The target was a NAC domain-containing protein from Magnoliopsida: MEGLPPGFRFFPTEEELVSFYLRNKLEATREALLGQIQRVISVLDIYEFDPWDLPQFAADLCHADPEQWFFFIPMQDSEYHGGRPRRLTTTGYWKATGSPGFVYSSNRIIGLKRTMVFYTGRTPNGMKTEWKMNEYKAIEGAASSPQEIPVAPRHEFSVCRVYKKTKTLRSFDRRPM

The starting antibody Fv, numbered sequentially along each chain (H: heavy, L: light, with target residues unprefixed), was: VH: EVKLHQSGAELVNPGASVKISCKAPGYSITSSKVEWVKQRPGHGLEWIGEILIVGNIINYNEKFKDKATFTADTSSNTAYMQLSSLTSDDSAVYYCAKSNLFYWGQGTTVTVSS VL: DIELTQSPSSMYASLGERVTITCKASQDIKDQLNWFQQKPGKSPKTLIYHADYLNDGVPSRFSGSGSGQDYSLIISSLEFEDMGIYYCLQFYKKPLTFGGGTKLELK

Predicted structure:
């Protein structure tokens, strides 16, 4: 209701997140479309904030969503030499969980997925919280079609879905792929 | 390495205002929190406050709430601090910073003439 | 406001000497403390963040320790280039506050 009509919710698939939203952000060639995309996915360096502060920074059409929040994450210096350390916030840290995954479109890999869990305190004795995040990156040459290899920027942004794990994980919390 | 670039030194009259800019080429400074710090000889370092334009978050140190005004312009990827009603006590080096003062600008010297 | 008491306010030390600078907070700051070095005419440079994480490009002779209210910056073997002023900063609560600084000079 606050931004979207009743019964409507921004709920993209992982394929849609990578192939449409992230790809268009990375290519940055259609300004009107980018304006619409950023009404549902805001640009924020989320690693500067504790996860419970992130919902207030969600995009206008999605800030009232009670369960999930989407961000484009600009390049972090810590993933290059001489930068901030990986995934450390004011009160805690994000830790990767499980194996890295892939995002598929028509049986082709188009992106990488990491799932993270937030812990408060210091490693290794941090306290696990209910906050989770999926981070997606487009693979350089992801449209690896033999004839139309796009020259899309691959590392300027990733896209993420931040959510709080609940005891009831089923009903309407994710679209089928 | 993140490099914050500030506008140049200012020599100003008492009672005037000055506006200091802060940029980070190659980074989206307006999608992160920008912080401002004052340094005077003999008075150490003082946090002036912070701005995050996403979510309209502006926090001032109480000491500076009537002195400093923060703005940011997403289209130019620039953060600003304006200092008003300048006095000799405002003569200092001013820094922008980010990531809980992990990254620092080169500083902008403001000199208020007598 | 959280006060940071930094000690000593100044000191002289010899090359190769172990140097320890302390920062005491008026309350528990949960390791949310940075250490900076400032050379004359330069902006502060981050040495240590979150109490004990060494910033990339900072020599390994620098280290941080402590927890709760009591924190230390340690230079294991002083070198000439380490002269300058050192500051601590807490970012646990706003307003963010700094220690008074420690001027380190060659003996």
């Amino acid at each position: 209701m606050e931004g979207l009509p009743p019964g409507f919710r921004f709920f993209p698939t992982e394929e849609e997140l990578v192939s449409f939203y992230l790809r268009n952000k990375l290519e940055a060639t259609r300004e009107a479309l980018l304006g619409q995309i950023q009404r549902v996915i805001s640009v924020l360096d989320i690693y500067e904030f504790d996860p419970w502060d992130l919902p207030q920074f969600a995009a206008d059409l999605c800030h009232a969503d009670p369960e999930q929040w989407f961000f484009f994450i600009p390049m972090q210096d810590s993933e290059y030499h001489g930068g901030r350390p990986r995934r450390l916030t004011t009160t805690g840290y994000w830790k990767a969980t499980g194996s890295p995954g892939f995002v598929y479109s028509s049986n082709r890999i188009i992106g990488l997925k990491r799932t993270m869990v937030f812990y408060t305190g210091r490693t290794p004795n941090g306290m696990k919280t209910e906050w989770k995040m999926n981070e997606y990156k487009a693979i350089e040459g992801a449209a690896s079609s033999p004839q139309e290899i796009p020259v899309a920027p691959r590392h300027e942004f990733s896209v993420c879905r931040v959510y709080k794990k609940t005891k009831t994980l089923r009903s309407f919390d994710r679209r089928p792929m | 390495e993140v490099k914050l670039h500030q506008s140049g030194a200012e020599l100003v009259n008492p009672g005037a205002s000055v506006k200091i800019s802060c940029k980070a080429p190659g980074y989206s400074i307006t999608s992160s929190k920008v912080e401002w710090v004052k340094q005077r000889p003999g008075h150490g370092l003082e946090w002036i406050g912070e701005i995050l334009i996403v979510g309209n978050i502006i926090n001032y140190n109480e000491k500076f709430k009537d002195k400093a005004t923060f703005t940011a312009d997403t289209s130019s990827n620039t953060a600003y601090m304006q200092l008003s009603s300048l006095t000799s006590d405002d003569s200092a080096v001013y820094y922008c910073a980010k990531s809980n003062l992990f990254y620092w600008g080169q500083g902008t010297t403001v000199t208020v003439s007598s | 406001d959280i006060e940071l008491t930094q000690s000593p306010s100044s000191m002289y030390a010899s090359l190769g000497e172990r140097v320890t600078i302390t920062c005491k907070a008026s309350q528990d700051i949960k390791d949310q403390l940075n250490w900076f070095q400032q050379k004359p005419g330069k902006s502060p440079k981050t040495l240590i963040y979150h109490a004990d994480y060494l910033n990339d490009g900072v020599p390994s002779r620098f280290s941080g320790s402590g927890s709760g209210q009591d924190y230390s910056l340690i230079i294991s073997s002083l070198e000439f280039e380490d002269m300058g002023i050192y500051y601590c900063l807490q970012f646990y609560k706003k307003p963010l506050t700094f220690g008074g600084g420690t001027k380190l000079e060659l003996k």

All structures and outcomes were computed, and none was measured in an experiment.

Round 1 combined L:D52N, L:D56N and L:F91M. In the parent, L:D52 formed a salt bridge with the target's R122, L:D56 grazed G82 and G83, and L:F91 rested on T90. This variant was expected to bind more weakly than the parent and was dropped. L:N52 only brushed R122, L:N56 grazed S78 and G83, and L:M91 found no steady partner. The salt bridge from H:K98 to E48 also disappeared. A looser hold on R122, T90 and E48 was a plausible cause, though no single edit could be blamed.

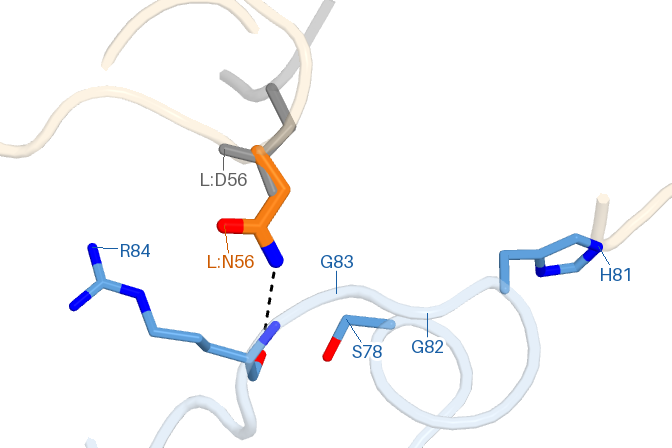
L:D56N, with the old side chain gray, the new one orange, and target residues S78 and H81 through R84 blue. Here and below, any dashes link polar atoms that lie close in one sampled model; only those that persist from model to model count as bonds in the text.

Round 2 tried H:I57L in CDR-H2, where isoleucine lay against the target's F57. The edit was flagged as a possible no-op for affinity, and the parent stayed. Leucine only skimmed F49 and F57, while a salt bridge appeared between L:D56 and R86. Small losses and gains may have cancelled.

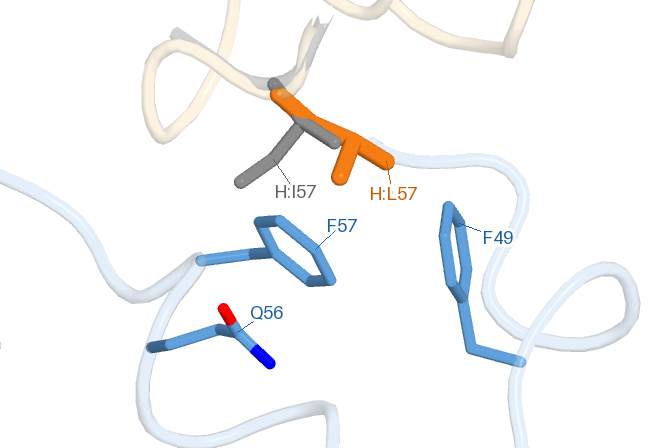
H:I57L with target residues F49, Q56 and F57.

Round 3 made L:Y53K in CDR-L2, replacing a ring that leaned on L88. Given this edit, the binder was predicted to bind worse, so tyrosine remained. Lysine left L88 and made only glancing contact with R122 and T123. It probably gave up useful hydrophobic packing while bringing a positive charge near an arginine.

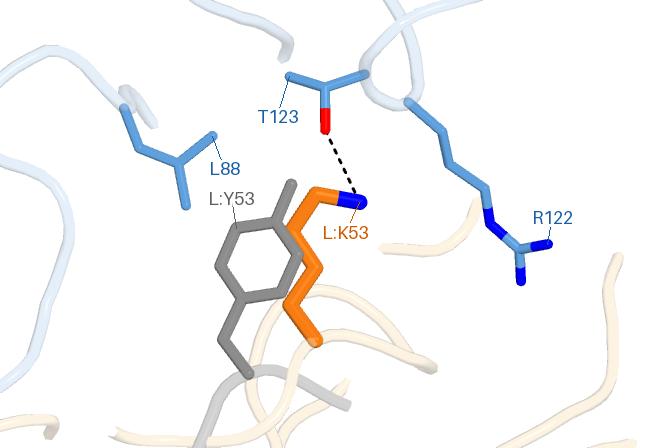
L:Y53K with target residues L88, R122 and T123.

Round 4 combined H:S31R, L:D56R and L:F91L. H:S31 in CDR-H1 touched V43 and shared a backbone hydrogen bond with D45, L:D56 grazed G82 and G83, and L:F91 sat against T90. The modelled interface was likely worse than the parent's, and the set was discarded. H:R31 kept serine's contacts and added P74 and F157, L:R56 engaged Y80 and G83, and L:L91 still met T90, but H:L52 lost L44. The mostly richer contacts did not explain the result. Adding two positive charges at a site bearing several arginines may have been costly.

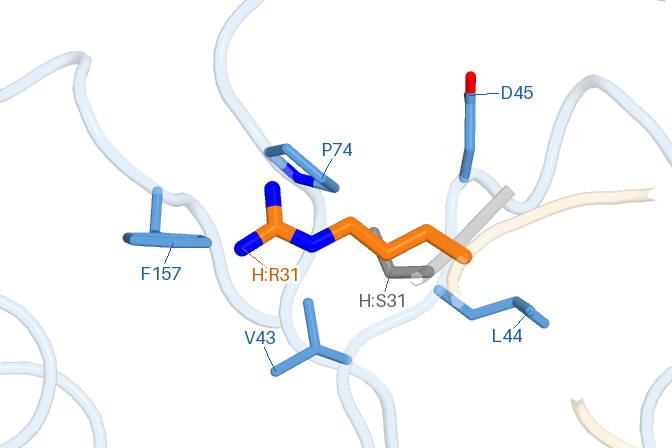
H:S31R with target residues V43, L44, D45, P74 and F157.

Round 5 combined H:S31I, H:L52F and H:N100R. H:S31 contacted V43 and D45, H:L52 in CDR-H2 sat on L44, F49 and F57, and H:N100 in CDR-H3 hydrogen-bonded to T90. Binding was expected to be stronger for this variant, which became the parent. H:I31 retained the D45 backbone bond and covered V43, L44 and P74, while H:F52 occupied the same hydrophobic patch as leucine. H:R100 lay along T89 and T90 and hydrogen-bonded to the backbones of Y47 and L88. Fuller nonpolar packing and arginine's long reach could both have helped, but this round did not separate them.

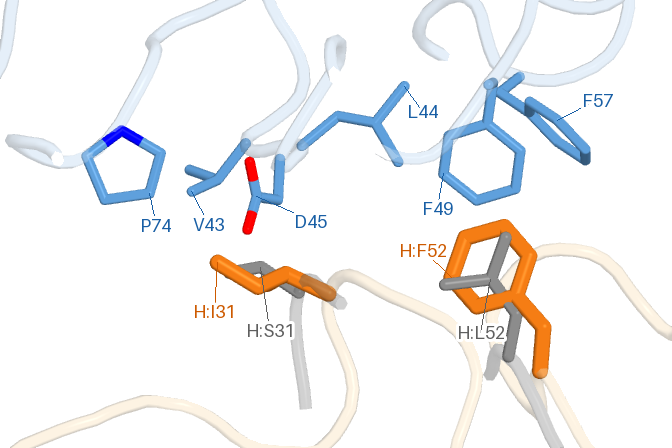
H:S31I and H:L52F with target residues V43, L44, D45, F49, F57 and P74.

Round 6 tested L:D52S, at a CDR-L2 aspartate that lay against R122 and formed a salt bridge with it. The prediction flagged little change in affinity, and the edit was not kept. Serine hydrogen-bonded to R122, suggesting that a neutral polar contact could stand in for the charge pair. The asparagine of round 1 had made no such bond.

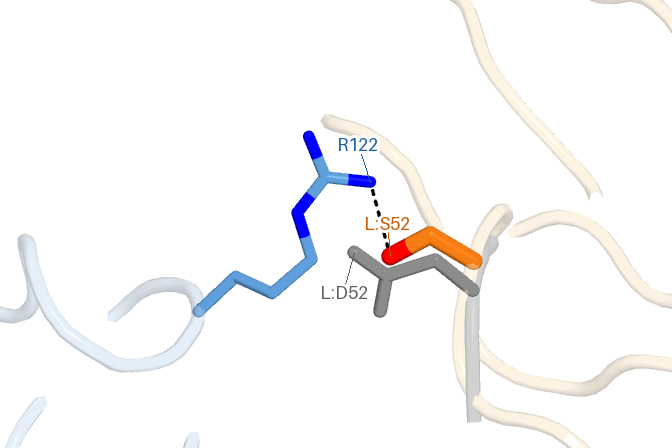
L:D52S with target residue R122.

Round 7 introduced H:V54K in CDR-H2, where valine had lacked a steady target contact since round 5. With this edit the binder was predicted to bind better, and it was carried forward. Lysine hydrogen-bonded to S42 and the backbone of V43, and H:R100 gained a bond to T90. The longer side chain and its amine apparently reached polar groups that valine could not use.

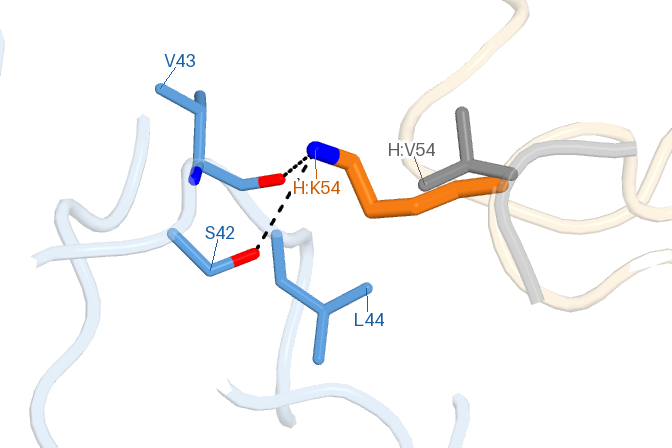
H:V54K with target residues S42, V43 and L44.

Round 8 made L:Y92W in CDR-L3, at a tyrosine with no lasting target contact. The computed interface was likely poorer than the parent's, so the edit was dropped. Tryptophan settled against T91, while H:R100 lost its bond to T90. The bulkier ring may have disturbed the fit along that loop.

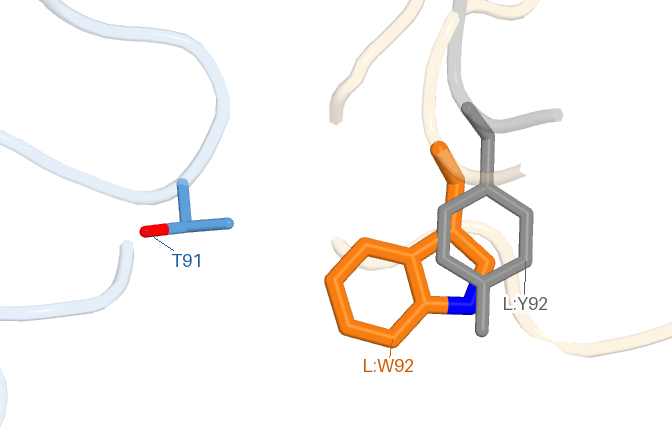
L:Y92W with target residue T91.

Round 9 tried H:G55S, at a CDR-H2 glycine that just brushed F57. Expected binding was on par with the parent's, and glycine stayed. Serine made closer contact with F57 and H:K98 gained a salt bridge to D45, but these additions brought no evident benefit.

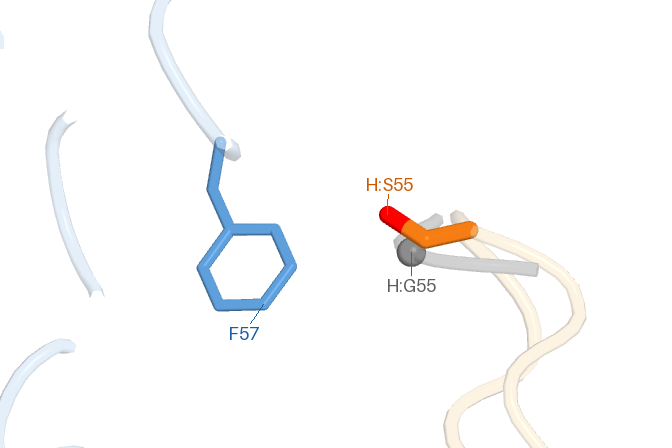
H:G55S with target residue F57.

Round 10 applied H:F52L, restoring the starting residue where phenylalanine contacted L44, F49 and F57. It was flagged for a predicted loss of affinity, and phenylalanine was retained. Leucine held F49 and F57 but not L44, which H:K54 now touched. This isolated one edit from round 5 and indicated that the ring mattered in this parent, probably by spanning the patch more fully.

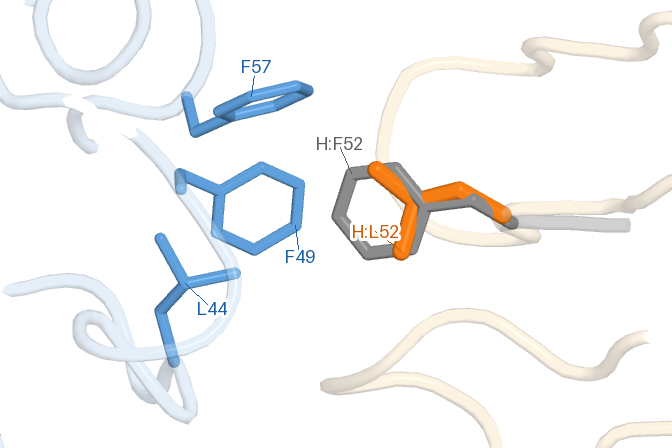
H:F52L with target residues L44, F49 and F57.

Round 11 placed H:S32P in CDR-H1, where serine rested against E48. Given proline, the binder was predicted to bind far worse, and the parent stood. H:P32 contacted L44, F49 and F57 instead, while H:I31 lost V43, H:Y27 lost a hydrogen bond to D45, and H:E1 lost its packing against D77. Proline restricts the backbone and lacks an amide hydrogen, so it likely reshaped the loop and displaced its neighbors.

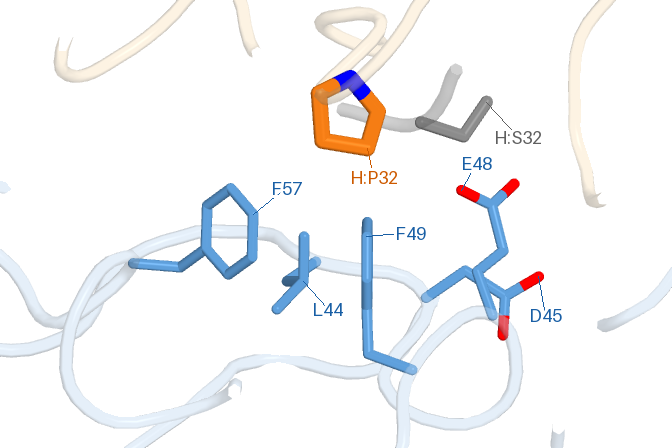
H:S32P with target residues L44, D45, E48, F49 and F57.

Round 12 made L:Y49S, at a framework tyrosine lying against R86 and L88. The modelled interface was likely better than the parent's, and this variant took its place. Serine hydrogen-bonded to R86, H:K98 gained a salt bridge to D45, and L:A51 met R122, although L:Y53 lost R122 and H:R100 lost its T90 bond. Removing the ring may have let the surfaces settle together more comfortably. The D45 bridge alone seemed insufficient, since it had also appeared in round 9.

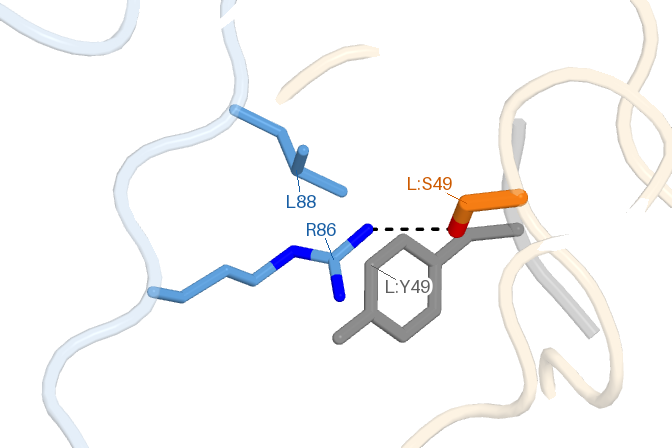
L:Y49S with target residues R86 and L88.

Round 13 tested H:S99G in CDR-H3, where serine hydrogen-bonded to E48 through both backbone and side chain. The variant was expected to bind about as well as the parent and was not adopted. Glycine preserved the backbone bond, suggesting that the hydroxyl contributed little.

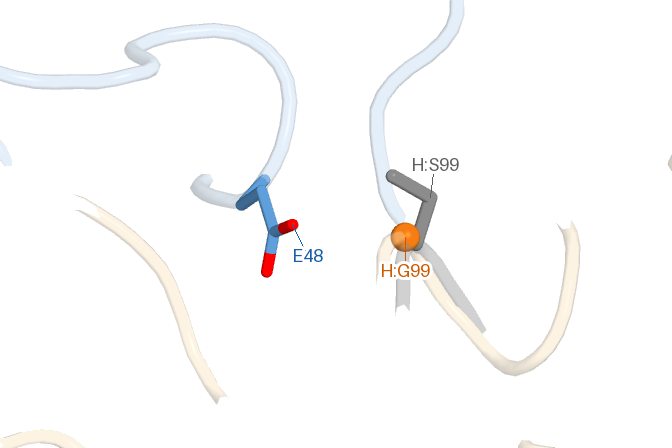
H:S99G with target residue E48.

Round 14 repeated H:I57L on the current parent, whose isoleucine still touched F57. It was again flagged as a possible no-op for affinity and left out. This time leucine sat against F57, so either aliphatic side chain appeared adequate.

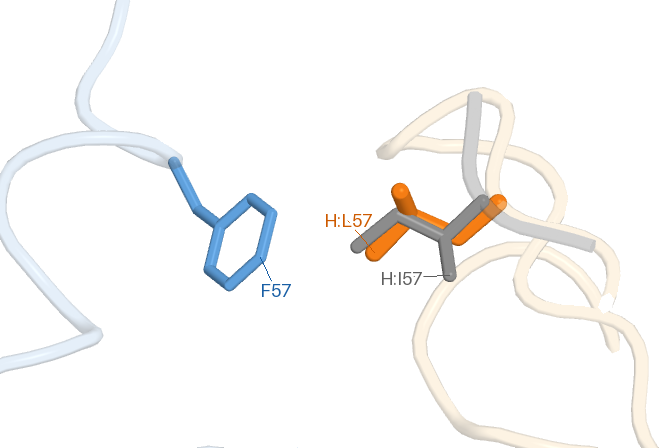
H:I57L with target residue F57.

Round 15 introduced L:N55D in CDR-L2, where asparagine only skirted R86. With aspartate, the binder was predicted to bind much as before, and the parent was kept. A salt bridge to R86 formed, but the cost of stripping water from the charges may have offset it.

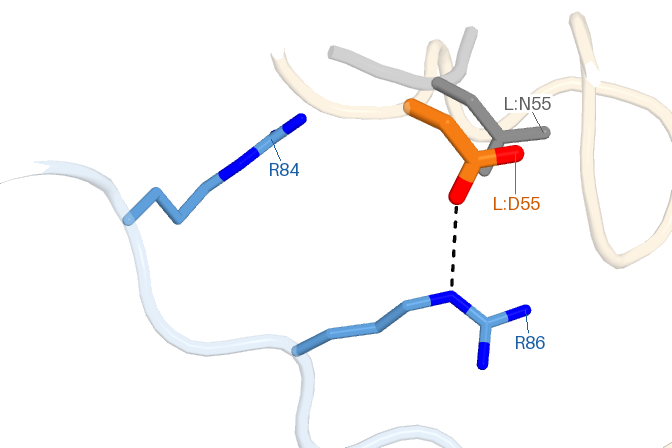
L:N55D with target residues R84 and R86.

The best design came from round 12 and carried H:S31I, H:L52F, H:V54K, H:N100R and L:Y49S. It was predicted to bind far better than the start, with a confidently modelled interface.

Its sequence was: VH: EVKLHQSGAELVNPGASVKISCKAPGYSITISKVEWVKQRPGHGLEWIGEIFIKGNIINYNEKFKDKATFTADTSSNTAYMQLSSLTSDDSAVYYCAKSRLFYWGQGTTVTVSS VL: DIELTQSPSSMYASLGERVTITCKASQDIKDQLNWFQQKPGKSPKTLISHADYLNDGVPSRFSGSGSGQDYSLIISSLEFEDMGIYYCLQFYKKPLTFGGGTKLELK

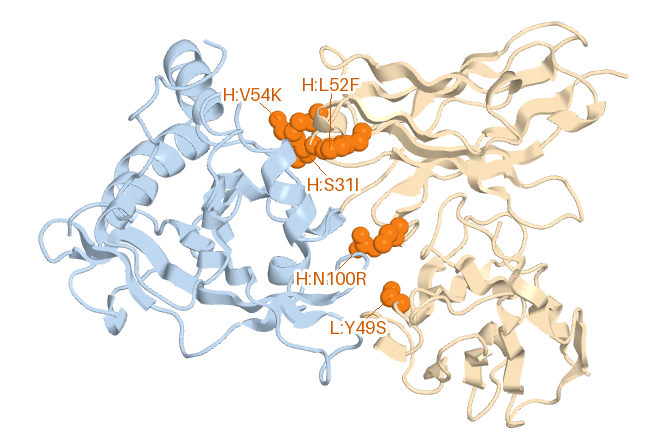
The final complex, with the target pale blue, the binder pale orange, and side chains that differ from the start as orange spheres.

Overall, the predictions favored nonpolar heavy-chain coverage of V43, L44, F49, F57 and P74. Phenylalanine was preferred to leucine at H:52, while isoleucine and leucine both served at H:57. Beside that patch, a long hydrogen-bond donor, lysine at H:54, suited S42. Isoleucine at H:31 and arginine at H:100, which reached the Y47 and L88 backbones, belonged to the favored design but were never tested alone. The acidic D45 and E48 were met by the positive charge of H:K98, with the H:99 backbone also bonding to E48.

On the light chain, the predictions favored a small polar residue at L:49 facing R86, tyrosine at L:53 against L88, and aspartate or serine at L:52 to bond with R122. They most strongly disfavored proline at H:32, and also went against lysine at L:53, tryptophan at L:92, and both combinations that replaced L:D56 and L:F91. Extra contacts at H:55 or L:55 brought no clear predicted gain.